# Editing a minibinder against a HicB-like antitoxin

A tryptophan sits on a strand of the target, a HicB-like antitoxin domain-containing protein from Bacillota. Together with the neighboring backbone and nearby helices, it forms the site for a 63-residue helical minibinder.

Target sequence: MVSAYPACFFKEETGYTVVFPDLNWLSTCGETLEEALAMAIDCLAGYLYTCEKEDIVFPSPSQMEKVNLEDIAEQLEISVKESFINIVSVCRRL

Starting binder: NRLIEILEEIKKETKSKAVKIMAKFYIKFQEEGDRTAVFLVLQNIMKQYPDKKDELEEAFKEN

Predicted complex (target, then binder):
């Protein structure tokens, strides 16, 4: 079973800050795009594992086209320059 | 509130924008009384800022 959520990747001087708007602003970072993606996958998996263990209903993922990077960047006080949205997914076993 | 005090410290000390973002929202969720959101964000902050993990766990249990 695959769970997928949009994540905002905000470019830093080195690497990226990654934010999940649907997961209570769950955030992580990496010094490269590849590291930032790996960290995003890891923290998504951990968040959903905790939801399962505590019988918390999974948040509904936003439609990618409805995620507004400019509005989110303004709210977070972070630069939108060179930012993008990517779908981050995890494969759940049980 | 001791949780809020620790989170303000983390916000000032951390170089990570991700940790600053989470600390900001954890404080907001705590002020709003949203215990589920607080619990979920706390798990990730402790993972990413382990220097304060024990202090955060202790303060959360006291609230």
């Amino acid at each position: 079973m695959v769970s997928a959520y949009p994540a905002c990747f905000f470019k830093e001087e080195t690497g990226y800050t990654v934010v999940f708007p649907d997961l209570n602003w769950l955030s992580t970072c990496g010094e490269t795009l590849e590291e930032a993606l790996a960290m995003a996958i890891d923290c998504l998996a951990g968040y959903l594992y905790t939801c399962e263990k505590e019988d918390i209903v999974f948040p509904s993922p936003s439609q990618m086209e409805k995620v507004n990077l400019e509005d989110i960047a303004e709210q977070l006080e972070i630069s939108v320059k060179e930012s993008f949205i990517n779908i981050v997914s995890v494969c759940r076993r049980l | 509130n001791r949780l809020i005090e620790i989170l303000e410290e983390i916000k000032k000390e951390t170089k990570s924008k991700a940790v600053k973002i989470m600390a900001k929202f954890y404080i907001k969720f705590q002020e709003e009384g949203d215990r589920t959101a607080v619990f979920l964000v706390l798990q990730n902050i402790m993972k990413q800022y382990p220097d304060k993990k024990d202090e955060l766990e202790e303060a959360f249990k006291e609230n």

All structures and binding effects here are computed predictions, not laboratory measurements.

The binder's second helix lies across target W25, S27 and L76, while its third reaches target D42, Y47 and T50. Each trial edits the reference, meaning the best design so far, and is compared with it.

## Trial 1: A18E and M22L

With A18E and M22L in helix 2, predicted affinity decreases sharply. In the reference, both positions rest against target S27, and A18 also touches target T28. The variant cannot be placed reliably. A charged glutamate may fit poorly so near the strand, but the leucine could also be responsible.

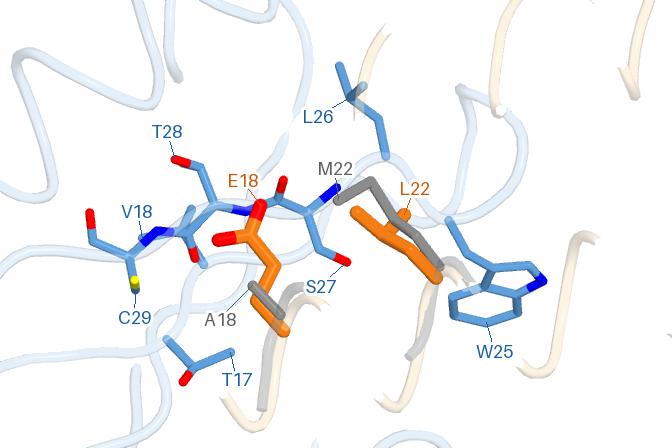
A18E and M22L overlaid on the reference pose near target S27 and T28, with old side chains gray, new ones orange and target residues blue. Throughout, dashed lines are the polar contacts of just the one model drawn; only those that persist from model to model count as bonds in the text.

## Trial 2: A18Y, L40Y and V41L

Combining A18Y, L40Y and V41L is far inferior by the score. Binder L40, in helix 3, normally nestles among target Y47, T50, C51 and I56, while V41 only grazes target N24. No dependable pose emerges, so crowding by either tyrosine remains a guess.

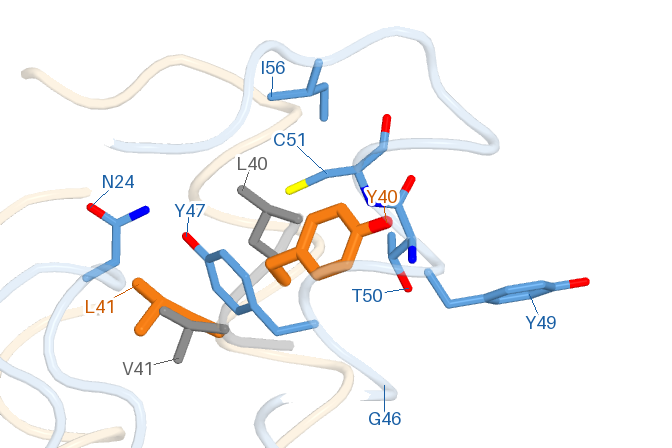
L40Y and V41L overlaid on the reference pose near target N24, Y47 and I56.

## Trial 3: F29N, F39L and K47Y

Predicted affinity decreases with F29N, F39L and K47Y. Position 29 lets go of target N24, and L39 keeps target E54 but loses T50. Y47 on the binder replaces a salt bridge to target D42 with a hydrogen bond and packing. Reduced aromatic coverage and lost charge pairing may both contribute.

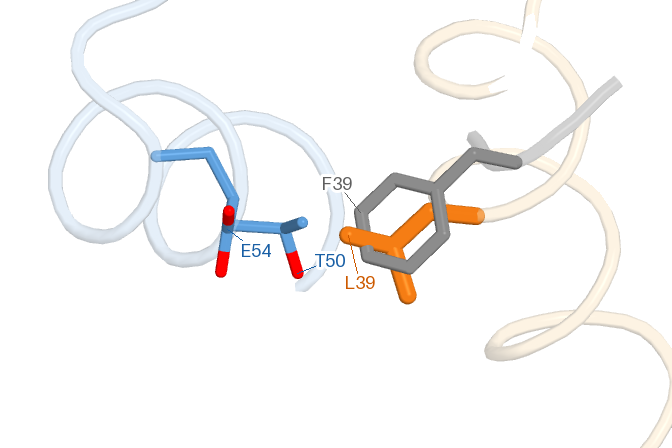
F39L beside target T50 and E54.

## Trial 4: K17Y, F25Y and L40G

K17Y, F25Y and L40G bring a large decrease in predicted affinity. The pose is uncertain, but tyrosine cannot reproduce the salt bridge from K17 to target E12. Glycine also removes the packing side chain at position 40 and tends to destabilize helices.

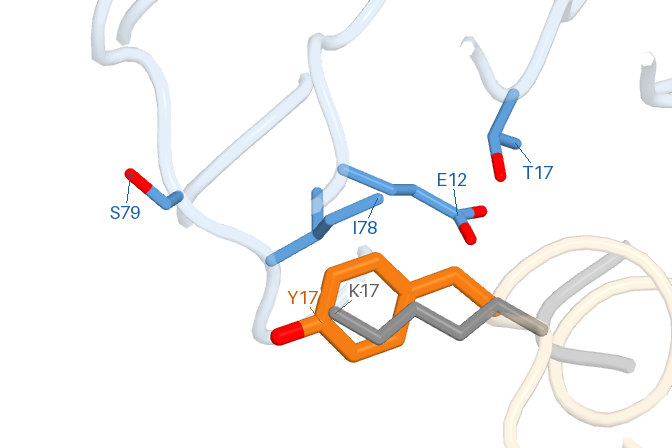
K17Y near target E12 and I78.

## Trial 5: I21F and F25V

The pair I21F and F25V is inferior by the score. F21 adds target W25 and Q75 to the existing L76 contact, but V25 loses target W25 and L76, and K17 loses its salt bridge. A ring at 21 apparently does not make up for the one removed at 25.

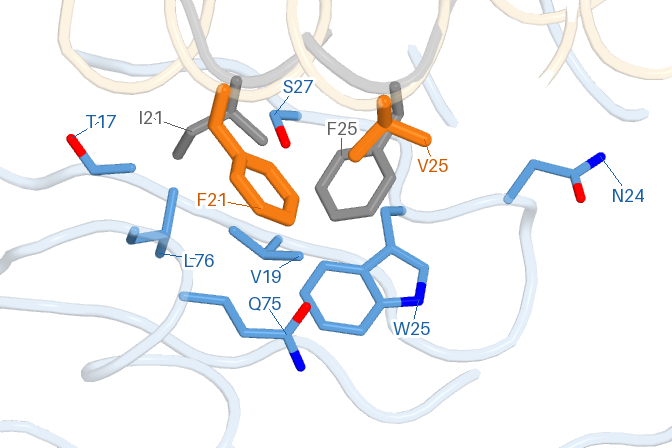
I21F and F25V beside target W25, Q75 and L76.

## Trial 6: F25M and L40Y

After F25M and L40Y, predicted affinity decreases steeply. The edits remove the ring lying against target W25 and enlarge the leucine beside target Y47, leaving no trustworthy pose. Both L40Y variants fare badly, suggesting limited room, though neither isolates that edit.

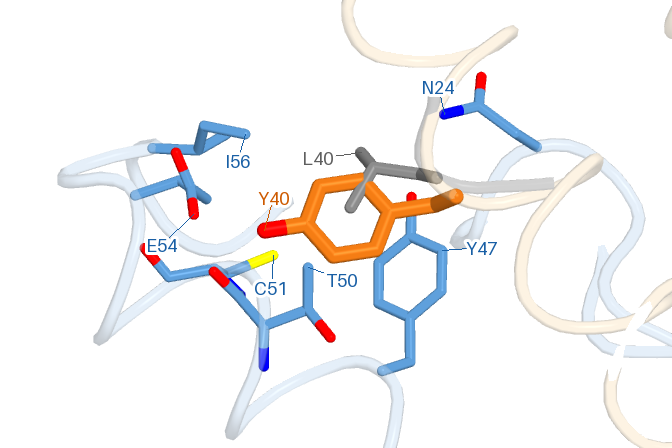
L40Y overlaid on the reference pose near target Y47, T50, C51 and I56.

## Trial 7: F25R, A37L and N44S

F25R, A37L and N44S give a design that is inferior by the score. R25 keeps target W25 but loses L76, plausibly because a charged group suits leucine poorly. The shorter S44 gives up a hydrogen bond to the target S27 backbone. L37 gains packing against target N24, seemingly too little to compensate.

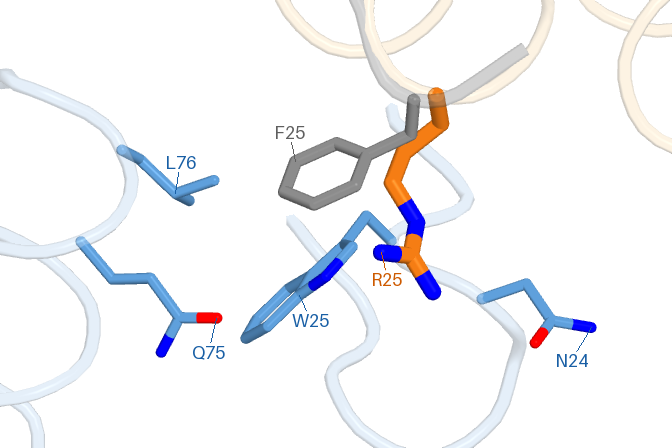
F25R near target W25 and L76.

## Trial 8: I21L and F29Y

With I21L and F29Y, predicted affinity decreases. L21 retains target L76, and Y29 hydrogen-bonds to the backbone of target N24, W25 and L26. However, the binder shifts, moving A18 off target S27 and T28 and breaking the K17 salt bridge. Those losses may outweigh the new bonds.

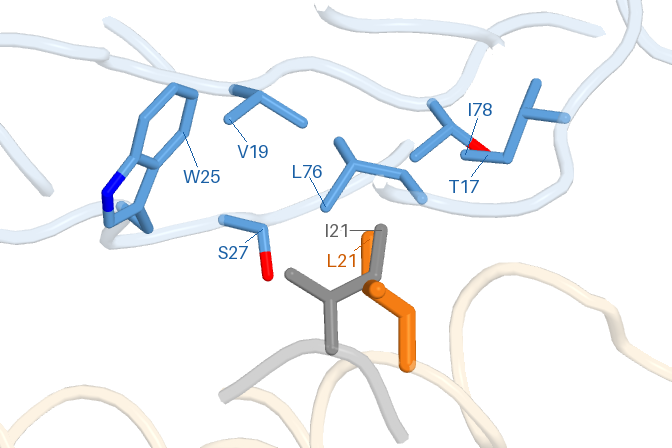
I21L near target W25, L76 and I78.

## Trial 9: K17P and Q48R

By the score, K17P with Q48R is far inferior. P17 touches target E12 without a salt bridge and loses target I78. R48 meets target C29, giving up the glutamine's hydrogen bond to the target S27 backbone, and the pose shifts. Removing both polar anchors may explain the drop.

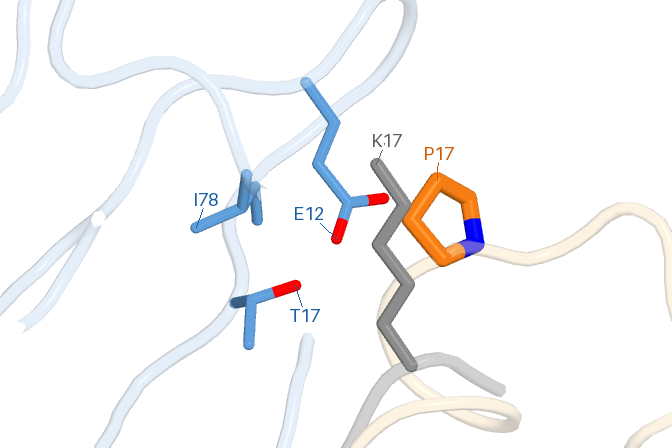
K17P beside target E12 and I78.

## Trial 10: S16G, K24R and V41Y

Predicted affinity decreases for S16G, K24R and V41Y. Loop position 16 remains peripheral, while R24 moves a backbone hydrogen bond from target Q75 to L76. Y41 bonds to the backbone of target N24 and W25, but binder N44 loses its bond to target S27. These exchanges do not clearly explain the result.

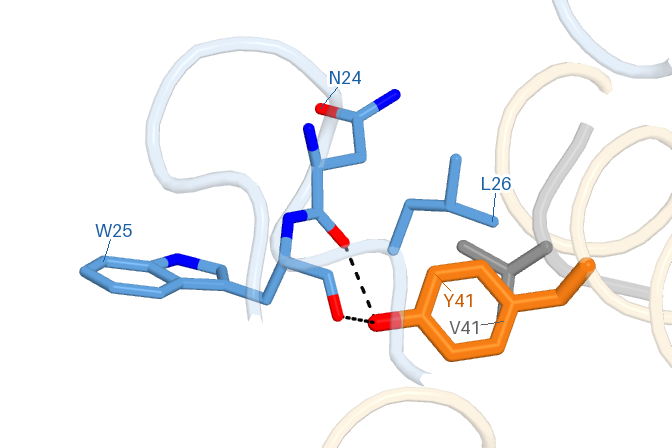
V41Y beside target N24, W25 and L26.

## Trial 11: F25Y and V38A

With F25Y and V38A, predicted affinity increases, and both edits enter the reference. Y25 preserves packing against target W25 and L76 while adding a hydrogen bond to target Q75. Position 38 has no lasting target contact, so tyrosine is the likelier contributor, although the edits are not tested separately. Binder N44 loses its backbone bond here too, suggesting that bond is dispensable.

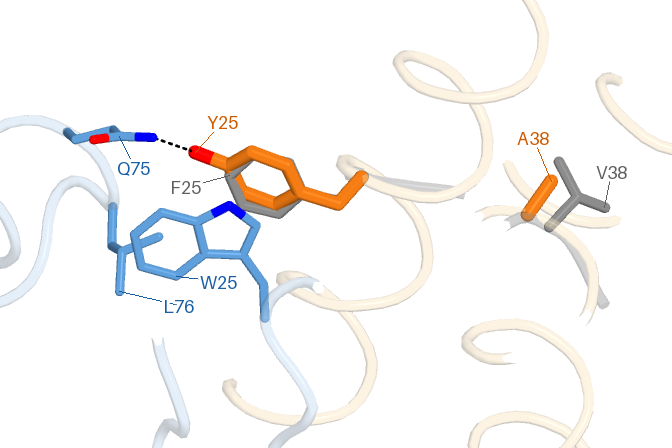
F25Y and V38A with target W25, Q75 and L76.

## Trial 12: K17R, F29Y and N44S

The set K17R, F29Y and N44S is superior by the score and is carried forward. R17 keeps the salt bridge to target E12 and adds a bond to the target E77 backbone. Y29 hydrogen-bonds to target N24, while S44 only brushes the target. F29Y and N44S each appear earlier in inferior variants that lose this salt bridge, so context probably matters.

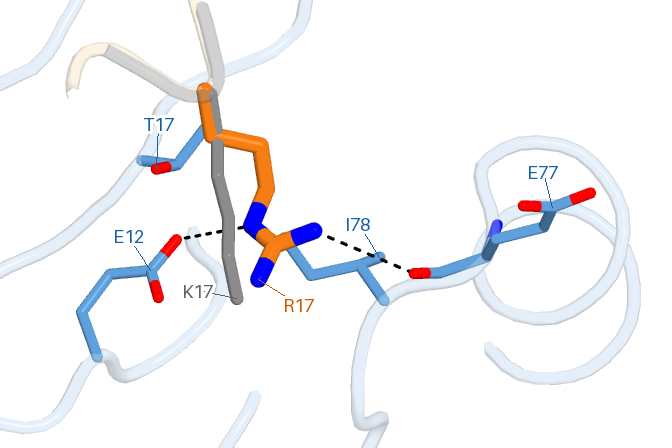
K17R near target E12, E77 and I78.

## Trial 13: R17Q, Y25N and Q48H

R17Q, Y25N and Q48H decrease predicted affinity. Neutral Q17 loses target E12, N25 trades aromatic packing for hydrogen bonds to target W25 and S27, and H48 leaves target S27 and T28 for C29. The binder adopts a different pose, whose polar contacts seem a poor substitute.

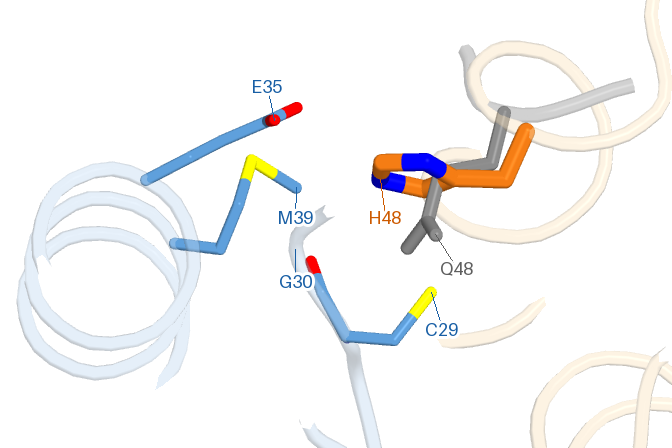
Q48H near target C29 and G30, with the old binder overlaid on the new pose.

## Trial 14: I10V and D51K

Predicted affinity increases with I10V and D51K, giving a new reference. Neither position, in helix 1 and a loop respectively, steadily touches the target. Binder V41 regains packing against target N24, while R17 and K24 lose hydrogen bonds to the target backbone. The contacts leave this gain unexplained.

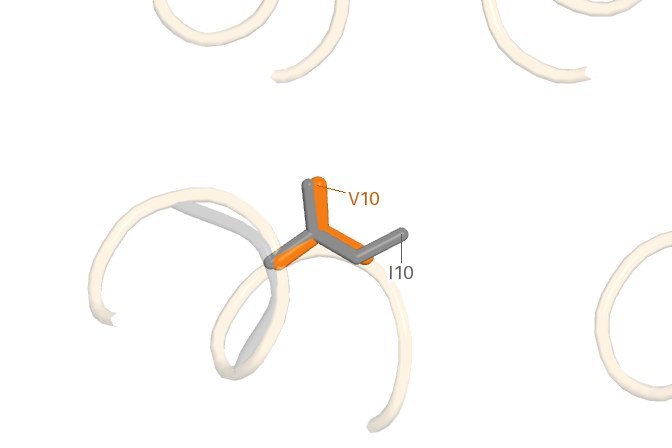
I10V, with no target residue close enough to draw.

## Trial 15: R17Y and M22F

A variant carrying R17Y and M22F is far inferior by the score and has no reliable pose. Tyrosine removes the charge facing target E12, and a rigid phenylalanine may not fit where flexible M22 lies against target L26 and S27.

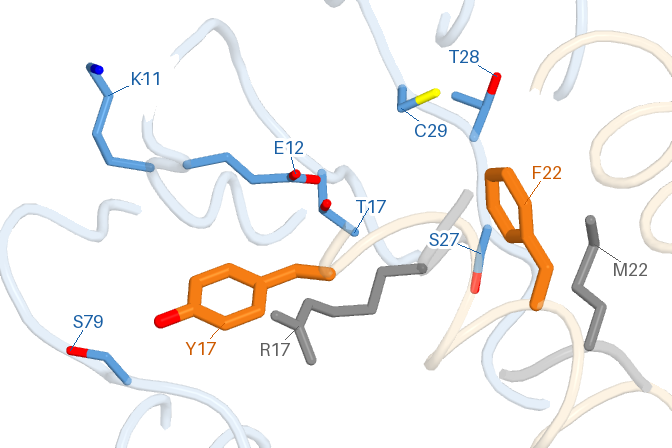
R17Y and M22F near target E12, S27 and T28.

## Trial 16: M22N and Y25F

M22N and Y25F together decrease predicted affinity. N22 bonds to the target S27 backbone but loses target L26. F25 keeps its packing, yet without a hydroxyl cannot bond to target Q75. This supports a role for that hydroxyl, though losing methionine may matter as well.

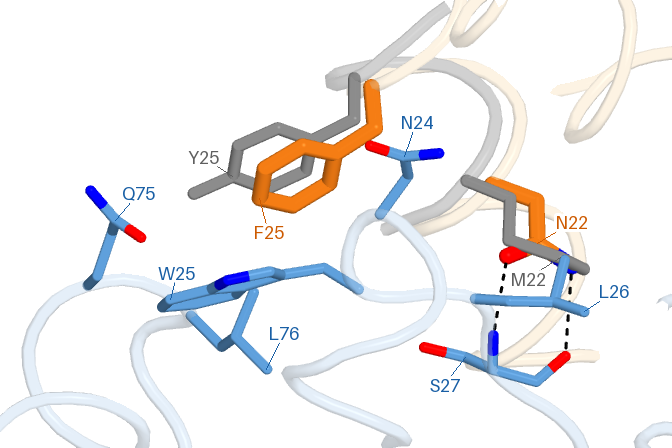
Y25F and M22N near target W25, S27 and Q75.

## Trial 17: L3I and V41L

L3I with V41L is superior by the score, and both are kept. Position 3 in helix 1 has no persistent target contact, and L41 rests against target N24 as valine does. Leucine may fit more snugly or favor the helix, but the contacts show no clear cause.

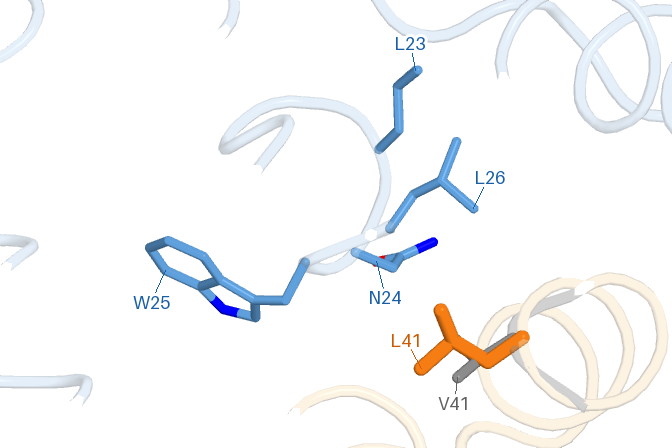
V41L beside target L23, N24 and W25.

## The resulting design

The design from trial 17 is the best overall and far superior to the start by the score. It carries L3I, I10V, K17R, F25Y, F29Y, V38A, V41L, N44S and D51K, and its interface is predicted with confidence.

Final binder: NRIIEILEEVKKETKSRAVKIMAKYYIKYQEEGDRTAAFLLLQSIMKQYPKKKDELEEAFKEN

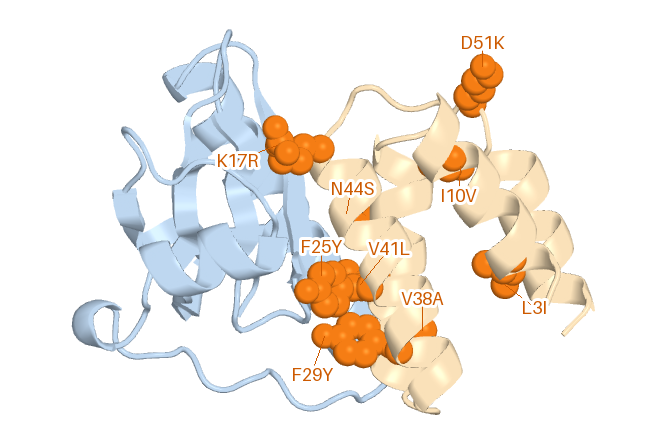
The final complex, with the target pale blue, the binder pale orange and side chains that differ from the start as orange spheres.

## What this target wants

Because every trial combines edits, preferences at single positions are inferences. On binder helix 2, the predictions favor a positive charge at 17 facing target E12, and a tyrosine at 25 that covers target W25 and L76 while bonding to Q75. They also favor small A18 and flexible M22 against the target strand, aliphatic I21 beside target L76, and an aromatic residue at 29 beside target N24.

On helix 3, they favor leucine at 40 among target Y47, T50, C51 and I56, phenylalanine at 39 over target T50 and E54, and an aliphatic residue at 41. Binder K47 supplies a charge partner for target D42, and Q48 supplies hydrogen bonds to target S27 and T28.

The predictions disfavor neutralizing binder position 17, enlarging 18, replacing M22, removing the ring at 25, or putting tyrosine or glycine at 40. New hydrogen bonds appear most useful when the existing packing and salt bridges survive.